Scientist: This site on RecO, a bacterial DNA repair protein, mixes charged side chains, exposed loop backbone and hydrophobic patches. How can an antibody Fv compensate for the water it strips from the polar groups while covering the greasy ones?

The target is: MKYQKLIGIIINRHVVKETDRFLTIYTLEEGKISVYARGVRSVKSKRGSQLDLFSHVRFELFEKNDRRTLTSVELIDGHHNSKTTLPNISRLFQIGELVDVLTAWHDPHPEVYDLLSAALANLSRFETPEYLYRFKKKLLDILGFGLPVIPSGIEGSQAIDDYIDTLVSRPLRAKINL

The starting Fv is: VH: EVQLQQSGPVLVKPGASVKISCKASGYSFTSSAMHWVRQSNGKSLEWIGRIVPYSGRTSYKHNFKDKASLTVDKSSSTAYMELHSLTSEDSAVYYCARSPLGYWGQGTTLTVSS VL: QAVVTQESALTTSPGETVTLTCRSSTGAITDTNSPNWVQEKPDHLFTGLIAGTSIKFPGVPARFSGSLIGDKAALTITGAQTEDEAIYFCALRYRRHLVFGGGTKLTVL

This is the structural model for those sequences.
Amino acid sequence: MKYQKLIGIIINRHVVKETDRFLTIYTLEEGKISVYARGVRSVKSKRGSQLDLFSHVRFELFEKNDRRTLTSVELIDGHHNSKTTLPNISRLFQIGELVDVLTAWHDPHPEVYDLLSAALANLSRFETPEYLYRFKKKLLDILGFGLPVIPSGIEGSQAIDDYIDTLVSRPLRAKINL
Amino acid sequence: EVQLQQSGPVLVKPGASVKISCKASGYSFTSSAMHWVRQSNGKSLEWIGRIVPYSGRTSYKHNFKDKASLTVDKSSSTAYMELHSLTSEDSAVYYCARSPLGYWGQGTTLTVSS
Amino acid sequence: QAVVTQESALTTSPGETVTLTCRSSTGAITDTNSPNWVQEKPDHLFTGLIAGTSIKFPGVPARFSGSLIGDKAALTITGAQTEDEAIYFCALRYRRHLVFGGGTKLTVL
Repeated sequence: MKYQKLIGIIINRHVVKETDRFLTIYTLEEGKISVYARGVRSVKSKRGSQLDLFSHVRFELFEKNDRRTLTSVELIDGHHNSKTTLPNISRLFQIGELVDVLTAWHDPHPEVYDLLSAALANLSRFETPEYLYRFKKKLLDILGFGLPVIPSGIEGSQAIDDYIDTLVSRPLRAKINL
Repeated sequence: EVQLQQSGPVLVKPGASVKISCKASGYSFTSSAMHWVRQSNGKSLEWIGRIVPYSGRTSYKHNFKDKASLTVDKSSSTAYMELHSLTSEDSAVYYCARSPLGYWGQGTTLTVSS
Repeated sequence: QAVVTQESALTTSPGETVTLTCRSSTGAITDTNSPNWVQEKPDHLFTGLIAGTSIKFPGVPARFSGSLIGDKAALTITGAQTEDEAIYFCALRYRRHLVFGGGTKLTVL
């Protein structure tokens, strides 16, 4: 049995029972991990509001056997400024999905954590397609998946999206759900 | 180009220690964990452990916890594995590999002879 | 302790499709095991093919694909070529640990 303190960003979540969730958190210390959170969907839950998608949090978990359960949370930044428009919400989901799909569980990449944190903090300041393109380039480079050669007559943003599609073997859900 | 250049072959007597190096180039050394793996004559691969160069944090397979010590030197982009109390059963080829295992070193042959 | 099991050997011919499999003693393999496939060619030349179930590393030929099939992880070579003769290892992640399978020797005749 073990308590552990971590810092991370919530990049995905799954409903469990009526009031619970599994949270996918990209952490500085442990990389991508799954954490069980009790009661966070309750209307009156203060933890629920701190554990929205893309919240930057410090948290504690208790590990017993194969289950990690959230025991406390401190919100560092909810990134509310980046959640004010539909285009920015769409870009948040794309960023989160890319990190989730392209990273292995329990494989820490501190530069991915830094990139993710910076991207979420600054998204509202840089409202151009170029910002997301640069995020994708940097993410692929950090992970060692290489970068596409941009064919003549193809925009860089299209070329990188086509390349990522070949890597993941399916269309990304965030692009489809816009 | 990502490259992992390992130190050369080593011949030692039982009971000795050895330090194997793995110099990384072509990527940010602190961006990924470094795994260490050995291959015995039976062609099987055995994961030894990993180190996260950013923090120096390590994880080991249980049977290697007292056998191997993983370290890094960030200034030279080099990972090290020290193996202790060597026996003939430790004779193998040892590899470093960048997580998530896309790029591997050329291997370091360790021979422990009585 | 998890044990990862692969076919010890498979034989195929140029142009044929062959599927190598990887099984975990702990149960069904899922994306949380982040299955990797690594190729060993003569003179201990190791290169990664697949990360995280299906993601290909740069330069990996299109004929290689990774997937989950039933309870197993799978590497499929669609239209095998003579240079694909090699040993193929899968590696499964169990939290911070990796476990390698025994390797599959693929012969291309």

Colleague: Every structure here is modeled, and every binding outcome is a prediction rather than a measurement. Numbering runs sequentially along each chain. We label antibody residues heavy-chain or light-chain; the rest are RecO's. Each trial is compared with the best design so far, the parent sequence.

Scientist: Heavy-chain Y103 hydrogen-bonds to the G144 backbone, and light-chain P58 rests on F145. Can heavy-chain Y103D with light-chain P58T out-bind the parent sequence?

Colleague: No, it is predicted to fall short. Threonine bonds to the F145 and G146 backbone, but aspartate finds no lasting partner. The new bonds apparently don't repay the lost contacts.

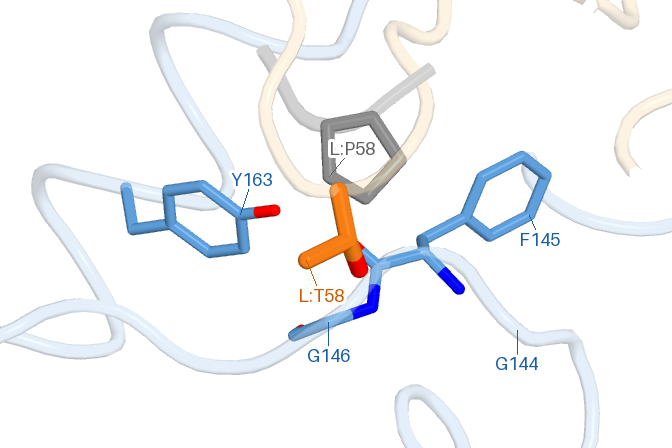
Light-chain P58T beside target F145 and G146, with the old side chain gray, the new orange and target residues blue. Dashes in these pictures mark polar contacts in a single prediction; the text goes by what most predictions agree on, which may be fewer bonds.

Scientist: Heavy-chain S99 hydrogen-bonds to D107. True or false: heavy-chain S99N with light-chain P58Y, again replacing the proline on F145, would cost some binding.

Colleague: True, predicted binding drops. Asparagine bonds to D107 and H109, and tyrosine lies against G146, P148 and Y163. Losses elsewhere, at P108, G144 and D66, may outweigh that.

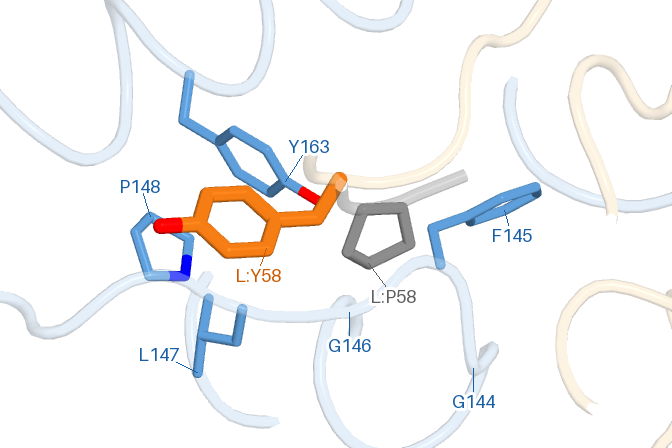
Light-chain P58Y near target F145, P148 and Y163.

Scientist: Would heavy-chain Y54R and S99L, replacing contacts with P110 and D107 respectively, hurt how the antibody sticks?

Colleague: Yes, they're predicted to hurt. Arginine keeps P110 and adds a salt bridge to D114, but leucine cannot hydrogen-bond to D107, a plausible cost.

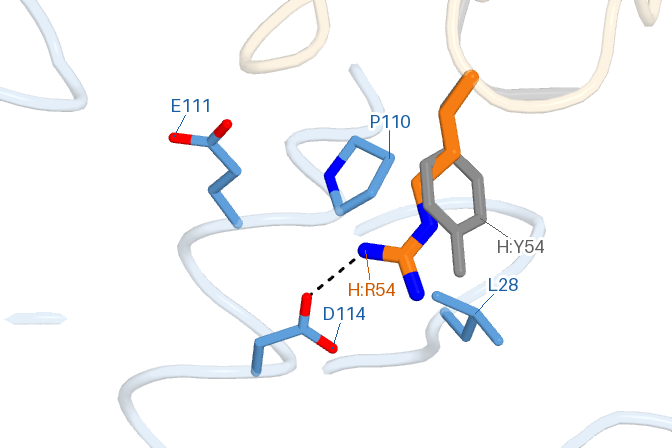
Heavy-chain Y54R near target P110 and D114.

Scientist: Heavy-chain T30 grazes P110 and E111, heavy-chain R50 bonds to the H106 backbone, and heavy-chain Y54 covers P110. Describe how the heavy-chain T30D, R50W and Y54L variant binds.

Colleague: Far more weakly than the parent sequence, by prediction. No reliable arrangement emerges, so contacts can't explain why.

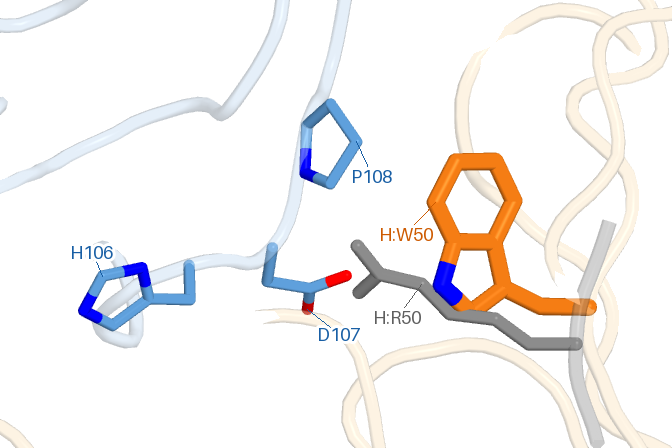
Heavy-chain R50W near target H106, D107 and P108.

Scientist: Light-chain T32 touches W105. Light-chain R95 pairs with E63, bonds to the D66 backbone and lies against H106 and the similarly charged R68. Would light-chain T32S and R95G strengthen the grip?

Colleague: No, the modeled grip weakens. Serine still touches W105, but glycine only brushes H106, probably leaving the acidic patch short of a partner.

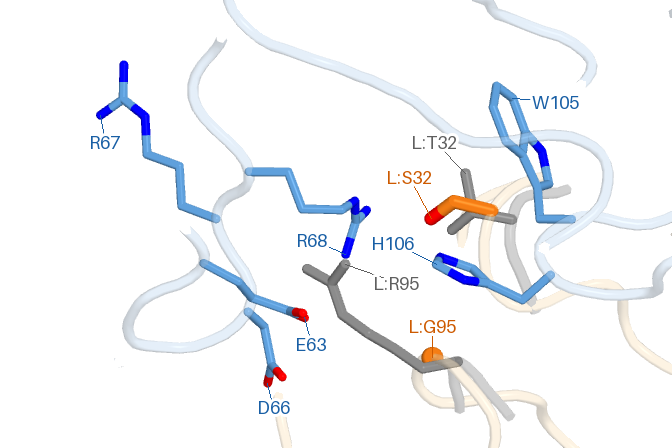
Light-chain R95G and T32S near target E63, D66 and W105.

Scientist: Light-chain R93 bonds to the W105 backbone and salt-bridges D107. Can light-chain R93S and T32G with heavy-chain S99L, all replacing contacts with those two residues, out-bind the parent sequence?

Colleague: No, it is expected to fall far short, with no dependable placement. Removing several contacts from one loop at once may be too much.

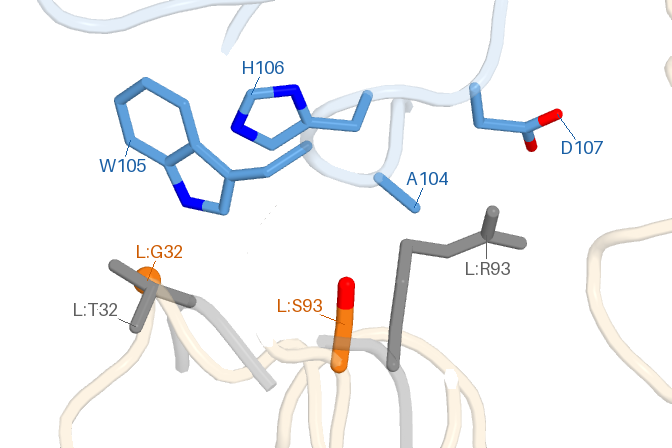
Light-chain R93S and T32G near target W105 and D107.

Scientist: Light-chain I55 nestles among L102, F145 and L167. True or false: light-chain I55L, with light-chain T32W and R93Y at the W105 loop, would cost binding.

Colleague: True, the predicted loss is large. Leucine keeps the same neighbors and tryptophan reaches target F22 and S34, while tyrosine bonds to the H106 backbone without pairing with D107. Added bulk at this loop may shift the fit.

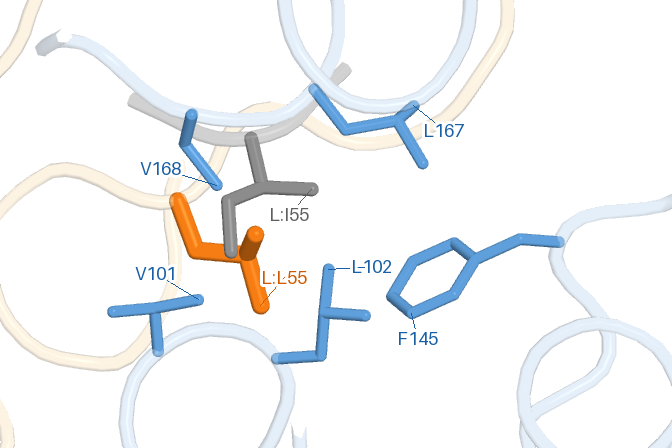
Light-chain I55L among target L102, F145 and L167.

Scientist: Light-chain S34 touches A104 and bonds to the W105 backbone. Would light-chain S34F, with heavy-chain S99N at the D107 contact, hurt?

Colleague: Yes, it's predicted to hurt badly. The geometry is uncertain, but phenylalanine lacks serine's hydroxyl and may crowd the loop.

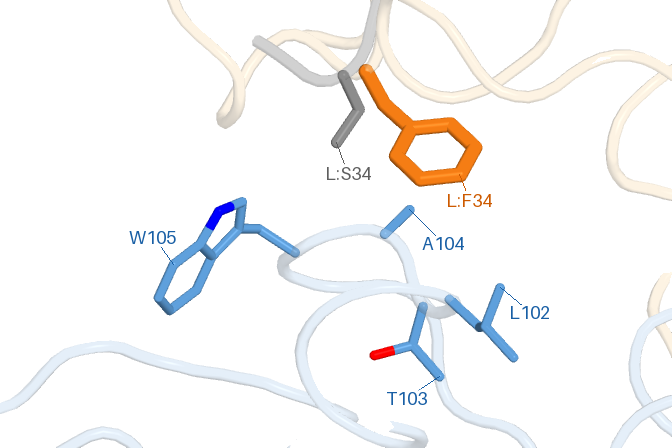
Light-chain S34F near target A104 and W105.

Scientist: Describe binding with light-chain R93L and R95S, replacing the arginines paired with D107 and E63.

Colleague: It is computed to be weaker than for the parent sequence. Leucine lies against W105 and H106, and serine hydrogen-bonds to E63. These contacts may not cover the loss of both salt bridges and of heavy-chain bonds to I142 and G144.

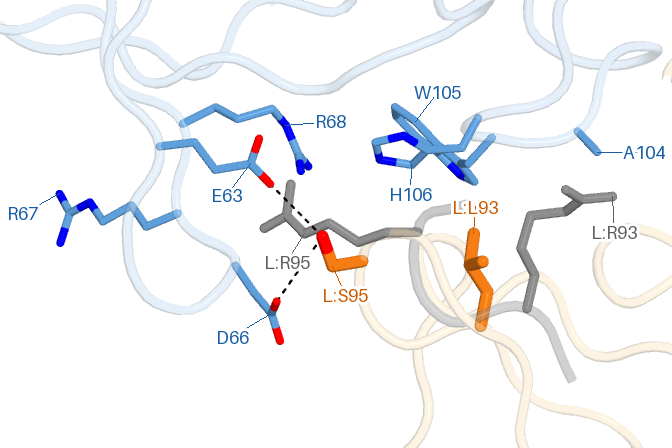
Light-chain R95S and R93L near target E63, W105 and H106.

Scientist: Heavy-chain S28 hydrogen-bonds to E111, and heavy-chain S32 skims H109 and I142. Would heavy-chain S28G and S32T, with light-chain R93K at the D107 salt bridge, strengthen the grip?

Colleague: No, the predicted grip is far weaker. Lysine preserves the charge, but without a trustworthy complex the cause stays open.

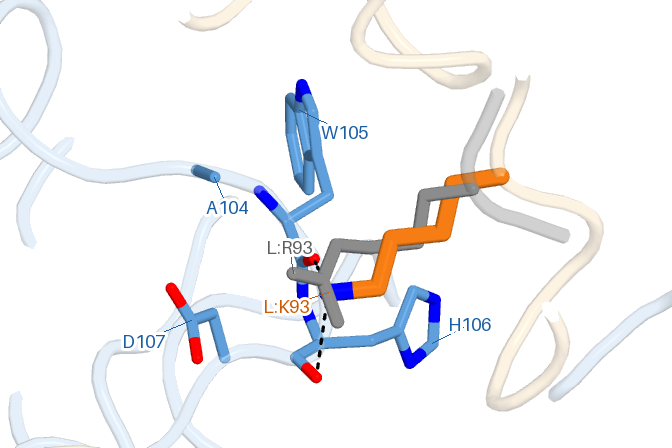
Light-chain R93K near target W105 and D107.

Scientist: Heavy-chain S31 touches E111 and bonds through its backbone to H109. Can heavy-chain S31L, with heavy-chain S99M at the D107 contact, out-bind the parent sequence?

Colleague: No, it should fall far short. Its placement is unresolved, though larger, greasy side chains plausibly suit these acidic neighbors poorly.

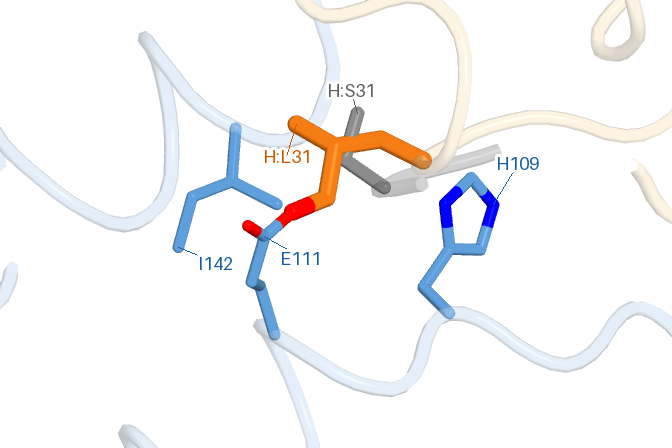
Heavy-chain S31L near target H109, E111 and I142.

Scientist: True or false: heavy-chain S28R, replacing the serine bonded to E111, and light-chain I55L, against L102, F145 and L167, would cost binding.

Colleague: False; predicted binding improves, and both swaps enter the parent sequence. Arginine forms salt bridges with E111 and D141, while leucine reaches V168. A long cation spanning two acids is an appealing explanation, but neither swap is tested alone.

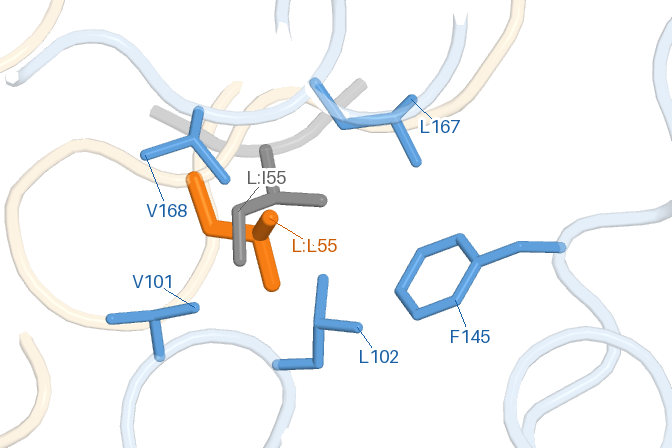
Light-chain I55L among target L102, L167 and V168.

Scientist: Heavy-chain S55 has no stable contact, heavy-chain P100 grazes A104 and D107, and light-chain R95 pairs with E63 close to R68. Would heavy-chain S55R and P100K with light-chain R95T hurt?

Colleague: No, they should help, actually, and all three carry forward. Arginine pairs with E29. Lysine pairs with D107, bonds to H109 and lies along T103, A104 and F145. Threonine hydrogen-bonds to D66. Positive charge probably sits better beside those acids than beside R68.

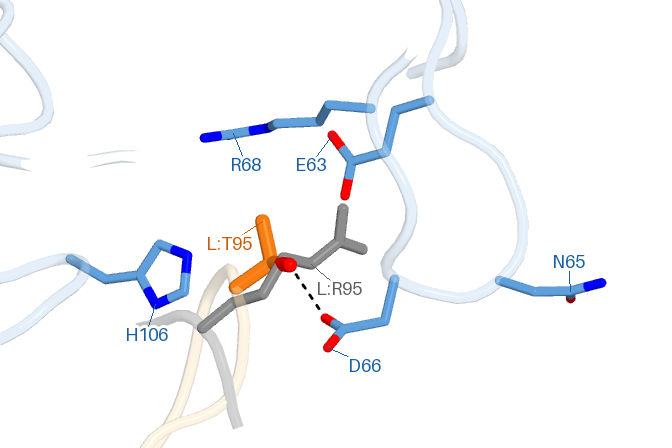
Light-chain R95T near target E63, D66 and R68.

Scientist: Heavy-chain R57 now also pairs with E29, while light-chain R93 merely leans on D107. Describe how heavy-chain R57S with light-chain R93S binds.

Colleague: More tightly, by prediction, so this becomes the parent sequence. The heavy-chain serine hardly reaches E29, and the light-chain serine bonds to H106. Both arginines may be dispensable now that heavy-chain R55 and K100 serve those acids, support that the earlier trial with light-chain R93S lacks.

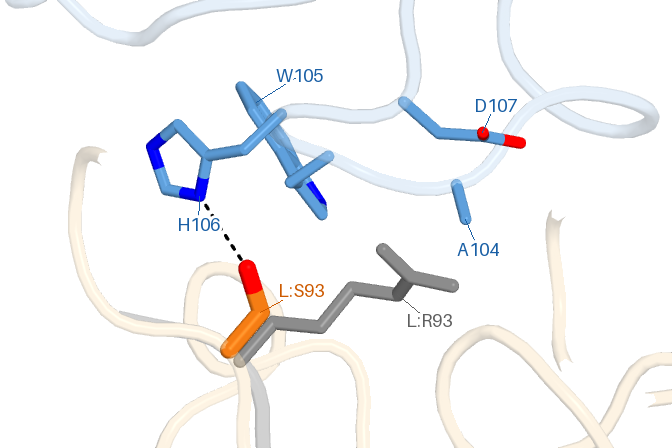
Light-chain R93S near target H106 and D107.

Scientist: Light-chain L55 contacts L102, F145, L167 and V168, and light-chain S93 holds H106. Would light-chain L55Y and S93G strengthen the grip?

Colleague: No, the modeled grip weakens sharply. Tyrosine misses V168, glycine releases H106, and other contacts with D107 and F145 disappear. Poorer packing and lost hydrogen bonds may both contribute.

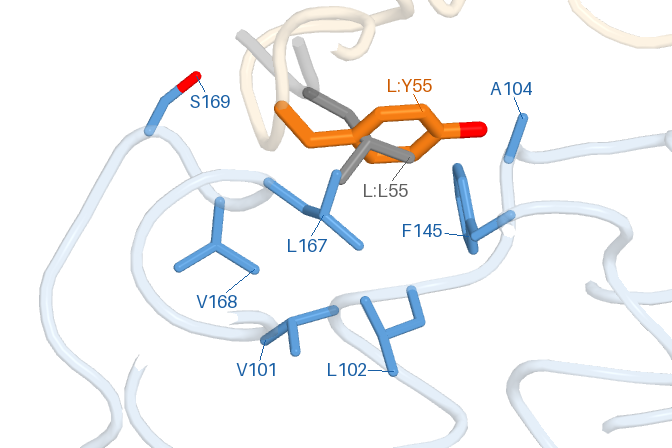
Light-chain L55Y among target L102, F145, L167 and V168.

Scientist: Heavy-chain S31 now bonds to E111, heavy-chain K100 pairs with D107, and light-chain S54 bonds to S169. Can heavy-chain S31L and K100R with light-chain S54T out-bind the parent sequence?

Colleague: No, it is predicted to fall far short. Arginine bonds to the L102 and L143 backbone instead of D107, leucine only rests against E111, and threonine scarcely meets S169. Heavy-chain R28 also loses E111, so a disrupted polar network is the likely cause.

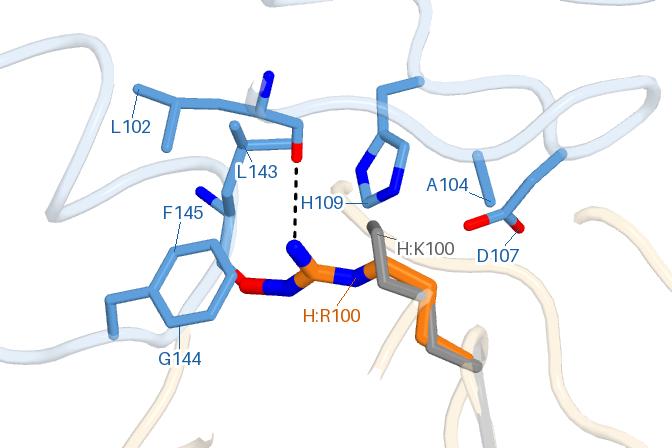
Heavy-chain K100R near target L102, D107 and L143.

Scientist: Which design comes out best?

Colleague: The one carrying heavy-chain S28R, S55R, R57S and P100K with light-chain I55L, R93S and R95T. Its modeled interface is confident, and its predicted binding is far better than the starting design's.

Its sequence is: VH: EVQLQQSGPVLVKPGASVKISCKASGYRFTSSAMHWVRQSNGKSLEWIGRIVPYRGSTSYKHNFKDKASLTVDKSSSTAYMELHSLTSEDSAVYYCARSKLGYWGQGTTLTVSS VL: QAVVTQESALTTSPGETVTLTCRSSTGAITDTNSPNWVQEKPDHLFTGLIAGTSLKFPGVPARFSGSLIGDKAALTITGAQTEDEAIYFCALSYTRHLVFGGGTKLTVL

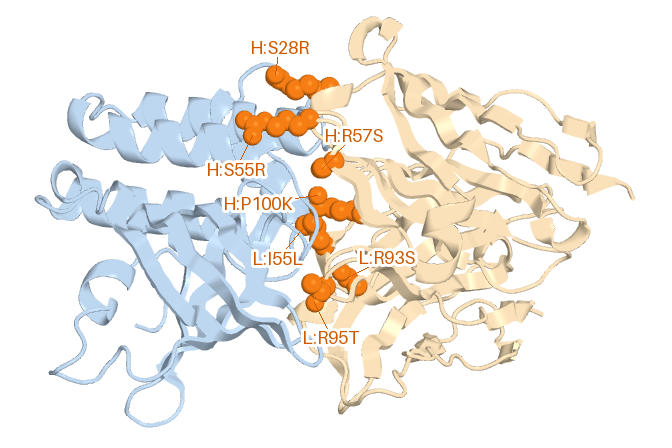
The final complex, with RecO pale blue, the antibody pale orange and changed side chains as orange spheres.

Scientist: So what does RecO want from a binder?

Colleague: The predictions favor long, positive side chains placed at particular acids: heavy-chain R28 at E111 and D141, heavy-chain R55 at E29, and heavy-chain K100 at D107. Around them they favor small hydrogen-bonding residues: heavy-chain S31 and S99 at E111 and D107, light-chain S34 and S93 at W105 and H106, and light-chain T95 at E63 and D66. Light-chain L55, F57 and P58 cover the hydrophobic patch around F145.

They disfavor combinations that put greasy residues at heavy-chain 31 or 99, aromatic bulk against the W105 loop, or glycine in place of a hydrogen-bonding side chain. Even swaps that preserve charge can lose a salt bridge. Because every trial combines swaps, each single-position preference remains an inference.